# Mutating an antibody Fv against a Pelotomaculum PBP superfamily domain

The target was a PBP superfamily domain protein from Pelotomaculum, possibly one domain of a longer chain.

Target sequence: MLVNLVYREQGLILGEGNPKNIRSLEDLARPGLTFVNRQRGSGTRILLDYRLAELGVDTDIIHGYDHEEYTHMAVAAAVKAGAADVGLGIRAAAQALGLKYIGIAQERYDLCIPAEYFDTPYIQRLLEVVSLYDLRDCGKVMWQS

The starting binder was an antibody Fv: VH: QVQLVQSGAEVKKPGSSVKVSCKASGGSSRLGTISWVRQAPGQGLEWMGWILASVGRTNYAQKFQGRVIITADESSNTAYMELNSLKSEDTAVYYCAKTPTPSETPDGVFLRGAFGIWGQGTMVTVSS VL: DIVLTQTPLSLPVSLGDQASISCRSSQSVVDKKGNTLLHWYLQKPGQSPKLLIYKVSNRLSGVPDRFSGSGSGTDFTLKISRVEAEDLGVYFCSQLGKDSRITFGAGTKLELK

Folding the sequences together gives this model.
Amino acid sequence: MLVNLVYREQGLILGEGNPKNIRSLEDLARPGLTFVNRQRGSGTRILLDYRLAELGVDTDIIHGYDHEEYTHMAVAAAVKAGAADVGLGIRAAAQALGLKYIGIAQERYDLCIPAEYFDTPYIQRLLEVVSLYDLRDCGKVMWQS
Amino acid sequence: QVQLVQSGAEVKKPGSSVKVSCKASGGSSRLGTISWVRQAPGQGLEWMGWILASVGRTNYAQKFQGRVIITADESSNTAYMELNSLKSEDTAVYYCAKTPTPSETPDGVFLRGAFGIWGQGTMVTVSS
Amino acid sequence: DIVLTQTPLSLPVSLGDQASISCRSSQSVVDKKGNTLLHWYLQKPGQSPKLLIYKVSNRLSGVPDRFSGSGSGTDFTLKISRVEAEDLGVYFCSQLGKDSRITFGAGTKLELK
């Protein structure tokens, strides 16, 4: 049994009205764009680095790639203030500051519970705590493109 | 398997131009970043430049700046290299080459700066 | 531009010999993250180059273990412990610089005596 515990949408935080017309991750390599990143080693940063490698984009050509902010709200604040054109973050941070947002992935965390343990008291107590999440078969996997 | 297939051999006169194509095919490949490398008869390899196809951004070797134009067409999954004002010294085999993405390698490793996928080469002969 | 100097330019061998090819860079080829972006290729007659070793010492899948790469700083070596007929051809080193530009060594021809 799969129990979905957390969804966390990851994406690009854009200036109000998307003035630079940013549509996708590849646009980070456009000349004249300044990017602000999350700290190295965060799950958001790891996802970004992998997606850029799959697009054949060398991060050394992205202006501001080494500029790190340690919270999603700090990234959003940098974009709001005009210090960067685009930043890596979550939808909630963009919404809090009235900014545009493009989703690039959802981070999904599932709990795979063997069927013989699903009805045990300890597992049922855990599921009561996490009651906001979906149940699915362990054999089914949701893919992000 | 990702493959790069180039256009056929060409014979050109000095002062003219040549445009060589490089089409990526196989698997779920995208062009990504495509480099052009040439090799004169009996000589070594000479990098000419690259293009990041998705945004059209280029980087040229200093020697070719002003003579080479590298372009790409995402809809046909094809990159192009145009070399202008040809001289006899430009007689060479012209290769396109690609750094494989992690999904294009067995180990999921990004081979930064390495060319794991090469076209078959295009002979360009410049003679009067 | 970073210059890669290969020695020797020609390396005559008998089958079964050990072969050693040097590549020296005019400056460091280490990126900001500590990766040494020096790579090795083999070009057999009439063929496109093929990648053998990436980042100094990592063999590409399918490359025989008789090939080994080593080095640090500006001095790098490709060794073949027992040369076979299929190993003959021209070997090139390459690097990726901080300006995102690539250079190749002049090549070393491994050929029968």
């Amino acid at each position: 049994m799969l129990v979905n515990l957390v969804y966390r949408e990851q994406g690009l935080i854009l200036g109000e009205g998307n003035p630079k017309n940013i549509r996708s991750l590849e646009d980070l390599a456009r000349p004249g764009l300044t990017f602000v990143n999350r700290q190295r080693g965060s799950g958001t940063r790891i996802l970004l680095d992998y997606r850029l490698a799959e697009l054949g984009v060398d991060t050394d050509i992205i202006h501001g790639y080494d500029h790190e902010e340690y919270t999603h709200m700090a990234v959003a604040a940098a974009v709001k203030a005009g210090a960067a054109d685009v930043g890596l973050g979550i939808r909630a941070a963009a919404q809090a500051l009235g900014l545009k947002y493009i989703g690039i992935a959802q981070e999904r965390y599932d709990l795979c519970i063997p069927a013989e343990y699903f009805d045990t008291p300890y597992i049922q107590r855990l599921l009561e705590v996490v009651s906001l999440y979906d149940l699915r078969d362990c054999g089914k996997v949701m893919w992000q493109s | 398997q990702v493959q790069l297939v180039q256009s056929g051999a060409e014979v050109k006169k000095p002062g003219s131009s040549v445009k060589v194509s490089c089409k990526a095919s196989g698997g779920s490949s995208r062009l990504g970043t495509i480099s052009w490398v040439r090799q004169a008869p009996g000589q070594g390899l000479e990098w000419m430049g690259w293009i990041l196809a998705s945004v059209g951004r280029t980087n040229y070797a200093q020697k070719f700046q002003g003579r080479v134009i590298i372009t790409a067409d995402e809809s046909s999954n094809t990159a192009y290299m145009e070399l202008n004002s040809l001289k006899s010294e430009d007689t060479a085999v012209y290769y396109c080459a690609k750094t494989p993405t992690p999904s294009e390698t067995p180990d999921g490793v990004f081979l930064r700066g390495a060319f794991g996928i090469w076209g078959q080469g295009t002979m360009v002969t410049v003679s009067s | 531009d970073i210059v890669l100097t290969q020695t020797p330019l020609s390396l005559p061998v008998s089958l079964g010999d050990q072969a050693s090819i040097s590549c020296r860079s005019s400056q460091s080829v280490v990126d900001k993250k500590g990766n040494t972006l020096l790579h090795w290729y083999l070009q057999k007659p009439g063929q496109s180059p093929k990648l053998l070793i990436y980042k100094v010492s990592n063999r590409l899948s399918g490359v025989p273990d008789r090939f080994s790469g080593s080095g640090s700083g500006t001095d790098f070596t490709l060794k073949i412990s027992r040369v076979e007929a299929e190993d003959l051809g021209v070997y090139f080193c390459s690097q990726l610089g901080k300006d995102s530009r690539i250079t190749f060594g002049a090549g070393t021809k491994l050929e029968l005596k």

Residues are numbered sequentially along each chain, and binder residues carry VH or VL. The target site combined helical residues (Glu26, Asp27, Ala29, Tyr50, Ala53, Glu54, Leu55, Asp60, Ile61) with loop residues (Arg30, Pro31, Gly56, Val57, Asp58, Asp66), mixing carboxylates with small nonpolar patches. All structures and binding outcomes here were computed, and none was measured in an experiment.

1. The first design combined VH Thr101Asn/Arg112Tyr in CDR-H3. VH Thr101 hydrogen-bonded to and lay against target Glu54, while VH Arg112 formed salt bridges with target Asp58 and Asp60. The calculation strongly disfavored the pair, and the starting Fv was kept. No reliable pose emerged. Removing a positive charge from beside those aspartates was a plausible cause, but the mutations were not separated.

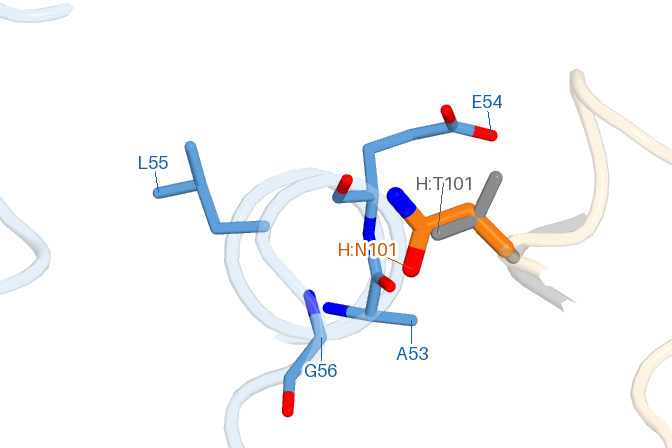
VH Thr101Asn laid onto the earlier pose near target Ala53, Glu54, Leu55 and Gly56, with the old side chain gray, the new one orange and target residues blue. Dashes in these pictures mark polar contacts in a single prediction; only those that persist from model to model count as bonds in the text.

2. VH Arg57Tyr changed a CDR-H2 residue that hydrogen-bonded to the backbone of target Ala29 and Ile61 and rested on Pro31 and Ile61. The result was a large predicted loss. The Fv could not be placed with confidence, perhaps because tyrosine cannot reproduce a guanidinium group's spread of hydrogen-bond donors.

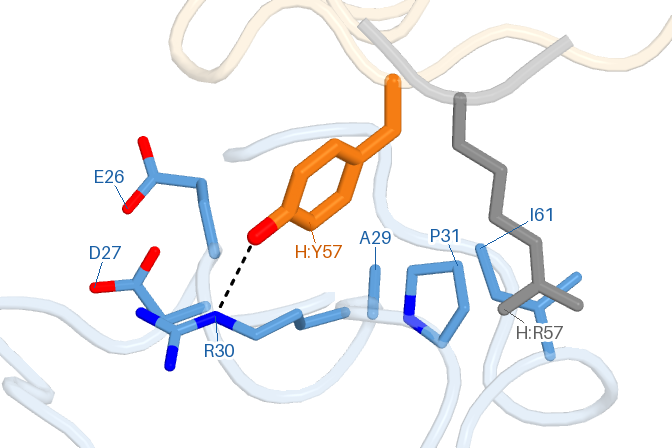
VH Arg57Tyr with target Glu26, Asp27, Ala29, Arg30, Pro31 and Ile61.

3. In CDR-L3, VL Ser100Met replaced a serine that only grazed target Asp58, Asp60 and Ile61. This was a predicted gain and became the best design so far. The methionine packed against Asp58 and Ile61, so its longer, flexible, nonpolar side chain probably filled space that serine had left open.

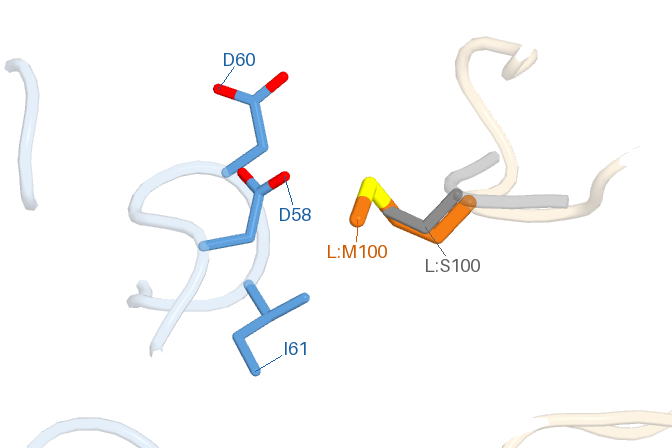
VL Ser100Met with target Asp58, Asp60 and Ile61.

4. With VL Met100 carried forward, VH Ser103Tyr/Phe110Arg altered CDR-H3. VH Ser103 hydrogen-bonded to target Glu54 through both backbone and side chain, and VH Phe110 sat on target Ala53. The design was heavily disfavored by the calculation. It had no dependable pose, and either the added bulk beside Glu54 or a charge against Ala53 could have been responsible.

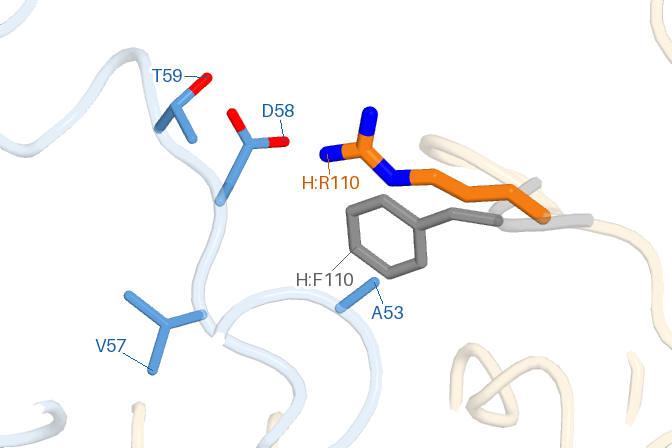
VH Phe110Arg with target Ala53, Val57, Asp58 and Thr59.

5. VL Lys32Arg exchanged basic residues in CDR-L1, where the lysine touched target Asp60 and formed a salt bridge with Asp66. Predicted binding was essentially unchanged, and the lysine stayed. Arginine paired with both aspartates and leaned on Asp66, but VH Pro102 lost its contact with target Tyr50. These effects may have cancelled, or the extra ion pair may have been worth little in competition with water.

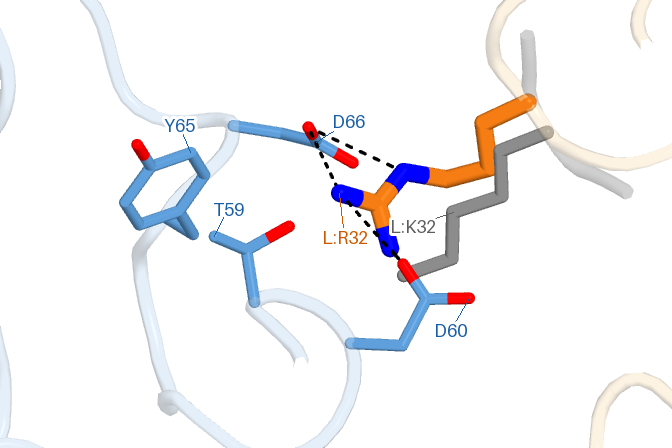
VL Lys32Arg with target Thr59, Asp60, Tyr65 and Asp66.

6. The next design carried VH Gly32Asn/Ser103Gly. VH Gly32, in CDR-H1, brushed target Leu55 and Gly56, and VH Ser103 held target Glu54 by hydrogen bonds. A large predicted loss followed, with no trustworthy pose. Asparagine might have crowded the target or strained its own loop, while glycine removed a hydroxyl that bonded to Glu54.

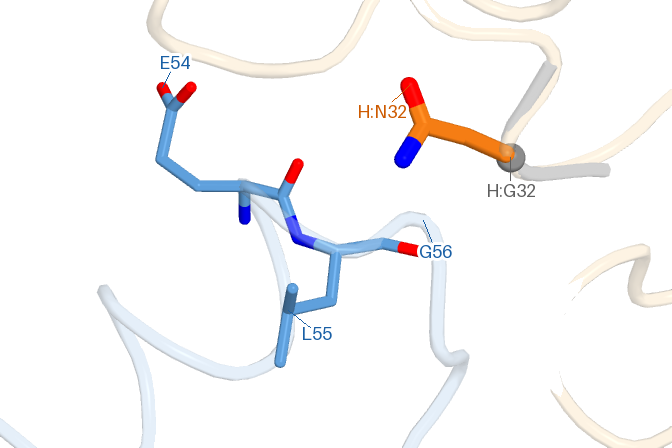
VH Gly32Asn laid onto the earlier pose near target Glu54, Leu55 and Gly56.

7. VH Arg57Tyr was tried again, now alongside VL Met100. The arginine still bonded to the backbone of target Ala29 and Ile61 and lay over Pro31 and Ile61. The calculation disfavored the mutation. This time there was a pose to inspect: the ring kept the packing on Pro31 and Ile61 but made none of the hydrogen bonds, suggesting that covering this patch was not enough.

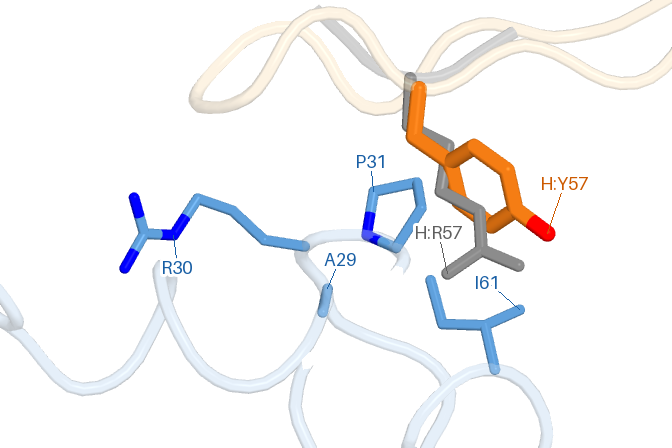
VH Arg57Tyr with target Ala29, Arg30, Pro31 and Ile61.

8. VH Ser103Gly, on its own, changed the serine whose backbone and hydroxyl engaged target Glu54. It came out as a predicted loss. Glycine scarcely reached Glu54, VH Thr101 lost its hydrogen bond to that glutamate, and VH Pro102 came off target Tyr50. New contacts from VH Phe110 to target Gly56 and Val57 did not compensate. The serine probably helped to hold this stretch of CDR-H3 in position.

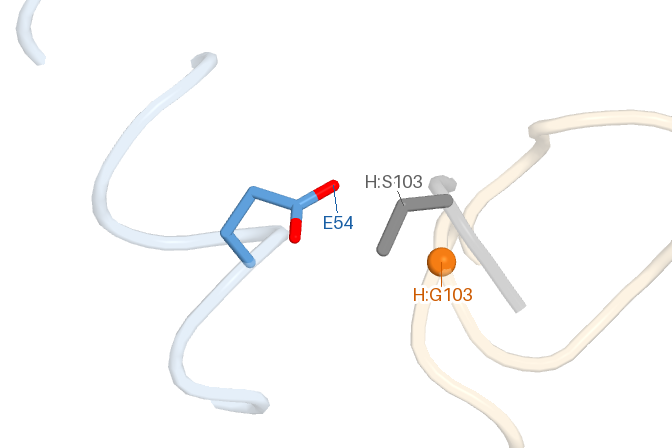
VH Ser103Gly with target Glu54.

9. VH Arg57Phe put a purely nonpolar ring in place of the arginine that bonded to the backbone of target Ala29 and Ile61 and covered Pro31 and Ile61. The predicted loss was large. Like tyrosine, phenylalanine kept the packing without the hydrogen bonds, and VH Val55 also lost contact with target Arg30. Having no polar group at all, it may have left the target backbone even less well satisfied.

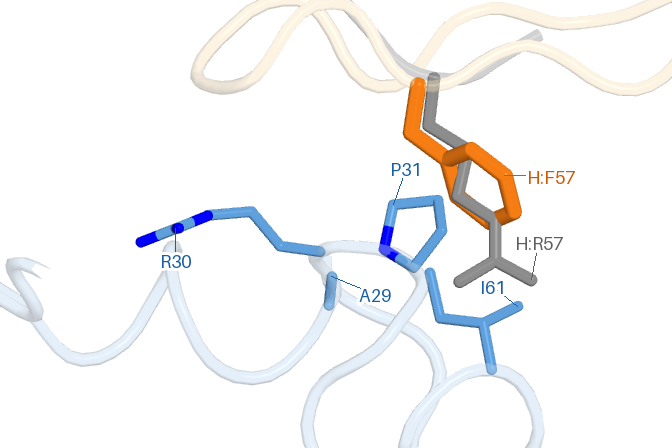
VH Arg57Phe with target Ala29, Arg30, Pro31 and Ile61.

10. VH Val55Ile/Asp107Ile paired mutations in CDR-H2 and CDR-H3. VH Val55 lay against target Glu26, Ala29 and Arg30, whereas VH Asp107 had no consistent target contact. The pair was favored by the calculation and became the best design so far. VH Ile55 touched the same residues as valine, VH Ile107 remained without a steady contact, and VH Phe110 picked up target Gly56. A fuller fit at VH position 55 or less negative charge near an acidic site could have helped, but neither mutation was tested alone.

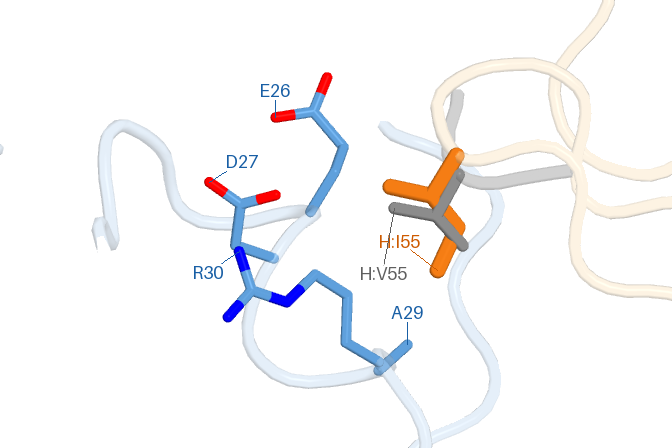
VH Val55Ile with target Glu26, Asp27, Ala29 and Arg30.

11. On that background, VH Phe110Leu was combined with VL Lys32Ser. The phenylalanine spanned target Ala53, Gly56 and Asp58, and the lysine paired with target Asp66. The calculation came down strongly against the design and gave no convincing pose. Losing the broad aromatic face, the salt bridge or both could account for this.

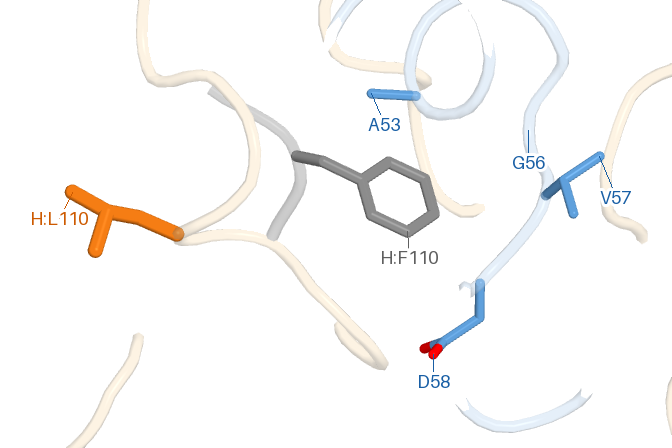
VH Phe110Leu laid onto the earlier pose near target Ala53, Gly56, Val57 and Asp58.

12. VH Gly32His/Leu52Ile changed the CDR-H1 glycine that skimmed target Leu55 and Gly56, and the CDR-H2 leucine resting on target Val57. This gave a large predicted loss and left the pose uncertain. As with asparagine, there may have been no room for a side chain at VH position 32, although isoleucine's branching near the backbone could equally have spoiled the fit on Val57.

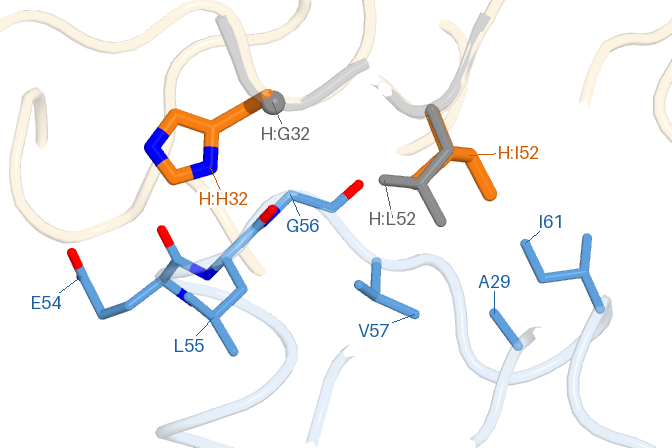
VH Gly32His/Leu52Ile laid onto the earlier pose near target Ala29, Glu54, Leu55, Gly56, Val57 and Ile61.

13. VH Thr33Lys replaced a CDR-H1 threonine that hydrogen-bonded to the backbone of target Gly56. The mutation was disfavored by the calculation. Lysine made only glancing contact with Gly56 and Asp58 and formed no salt bridge. It seemingly gave up a short, well-placed hydrogen bond for a charge that found no partner.

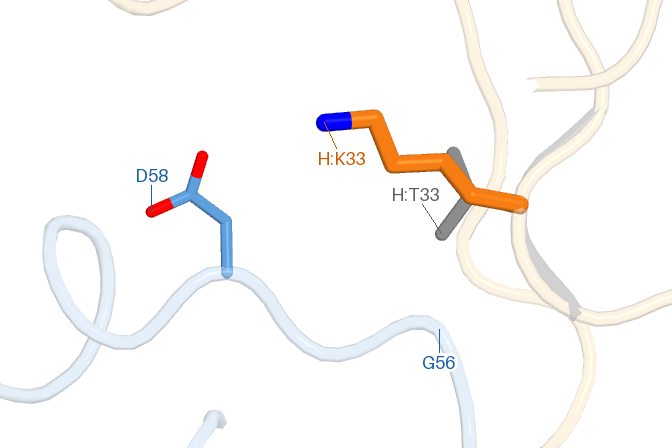
VH Thr33Lys near target Gly56 and Asp58, with the old binder laid onto the new pose.

14. VH Arg57Tyr/Ser103Arg changed both the arginine bonded to the backbone of target Ala29 and Ile61 and the serine bonded to target Glu54. The outcome was a predicted loss. VH Tyr57 again packed on Pro31 and Ile61 without hydrogen bonds. VH Arg103 kept the backbone bond to Glu54 and added packing and a salt bridge there. Since tyrosine alone had been disfavored, it could explain the result, leaving the value of VH Arg103 unresolved.

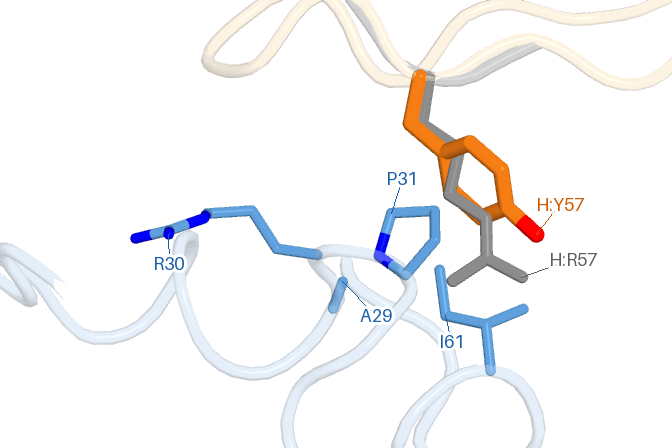
VH Arg57Tyr with target Ala29, Arg30, Pro31 and Ile61.

The best design overall was design 10, carrying VH Val55Ile/Asp107Ile and VL Ser100Met. It represented a large predicted gain over the start, with moderate confidence in the modelled interface.

Final sequence: VH: QVQLVQSGAEVKKPGSSVKVSCKASGGSSRLGTISWVRQAPGQGLEWMGWILASIGRTNYAQKFQGRVIITADESSNTAYMELNSLKSEDTAVYYCAKTPTPSETPIGVFLRGAFGIWGQGTMVTVSS VL: DIVLTQTPLSLPVSLGDQASISCRSSQSVVDKKGNTLLHWYLQKPGQSPKLLIYKVSNRLSGVPDRFSGSGSGTDFTLKISRVEAEDLGVYFCSQLGKDMRITFGAGTKLELK

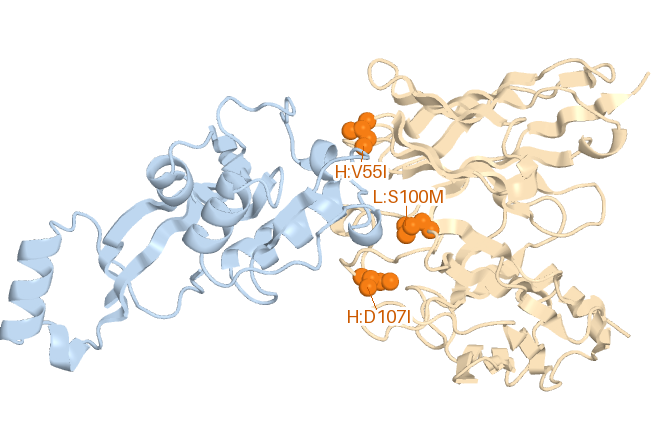
The final complex, with the target pale blue, the binder pale orange and side chains that differ from the start as orange spheres.

Against this target, the predictions favored keeping well-placed hydrogen bonds: VH Arg57 to the backbone of target Ala29 and Ile61, VH Thr33 to the backbone of target Gly56, and VH Ser103 to target Glu54. Around these they favored nonpolar packing, most clearly from VL Met100 on target Asp58 and Ile61, and possibly from VH Ile55 on target Glu26, Ala29 and Arg30, a mutation only tested with VH Ile107.

Lysine and arginine served about equally at VL position 32, facing target Asp66. VH Arg112 beside target Asp58 and Asp60, aromatic VH Phe110 over target Ala53 and Gly56, and VH Gly32, Leu52 and Thr101 also looked worth keeping, though the evidence came only from paired mutations. The predictions argued against an aromatic ring at VH position 57, glycine at VH position 103 and lysine at VH position 33. Even on this acidic site, they gave no sign that extra salt bridges or positive charge were enough to improve binding.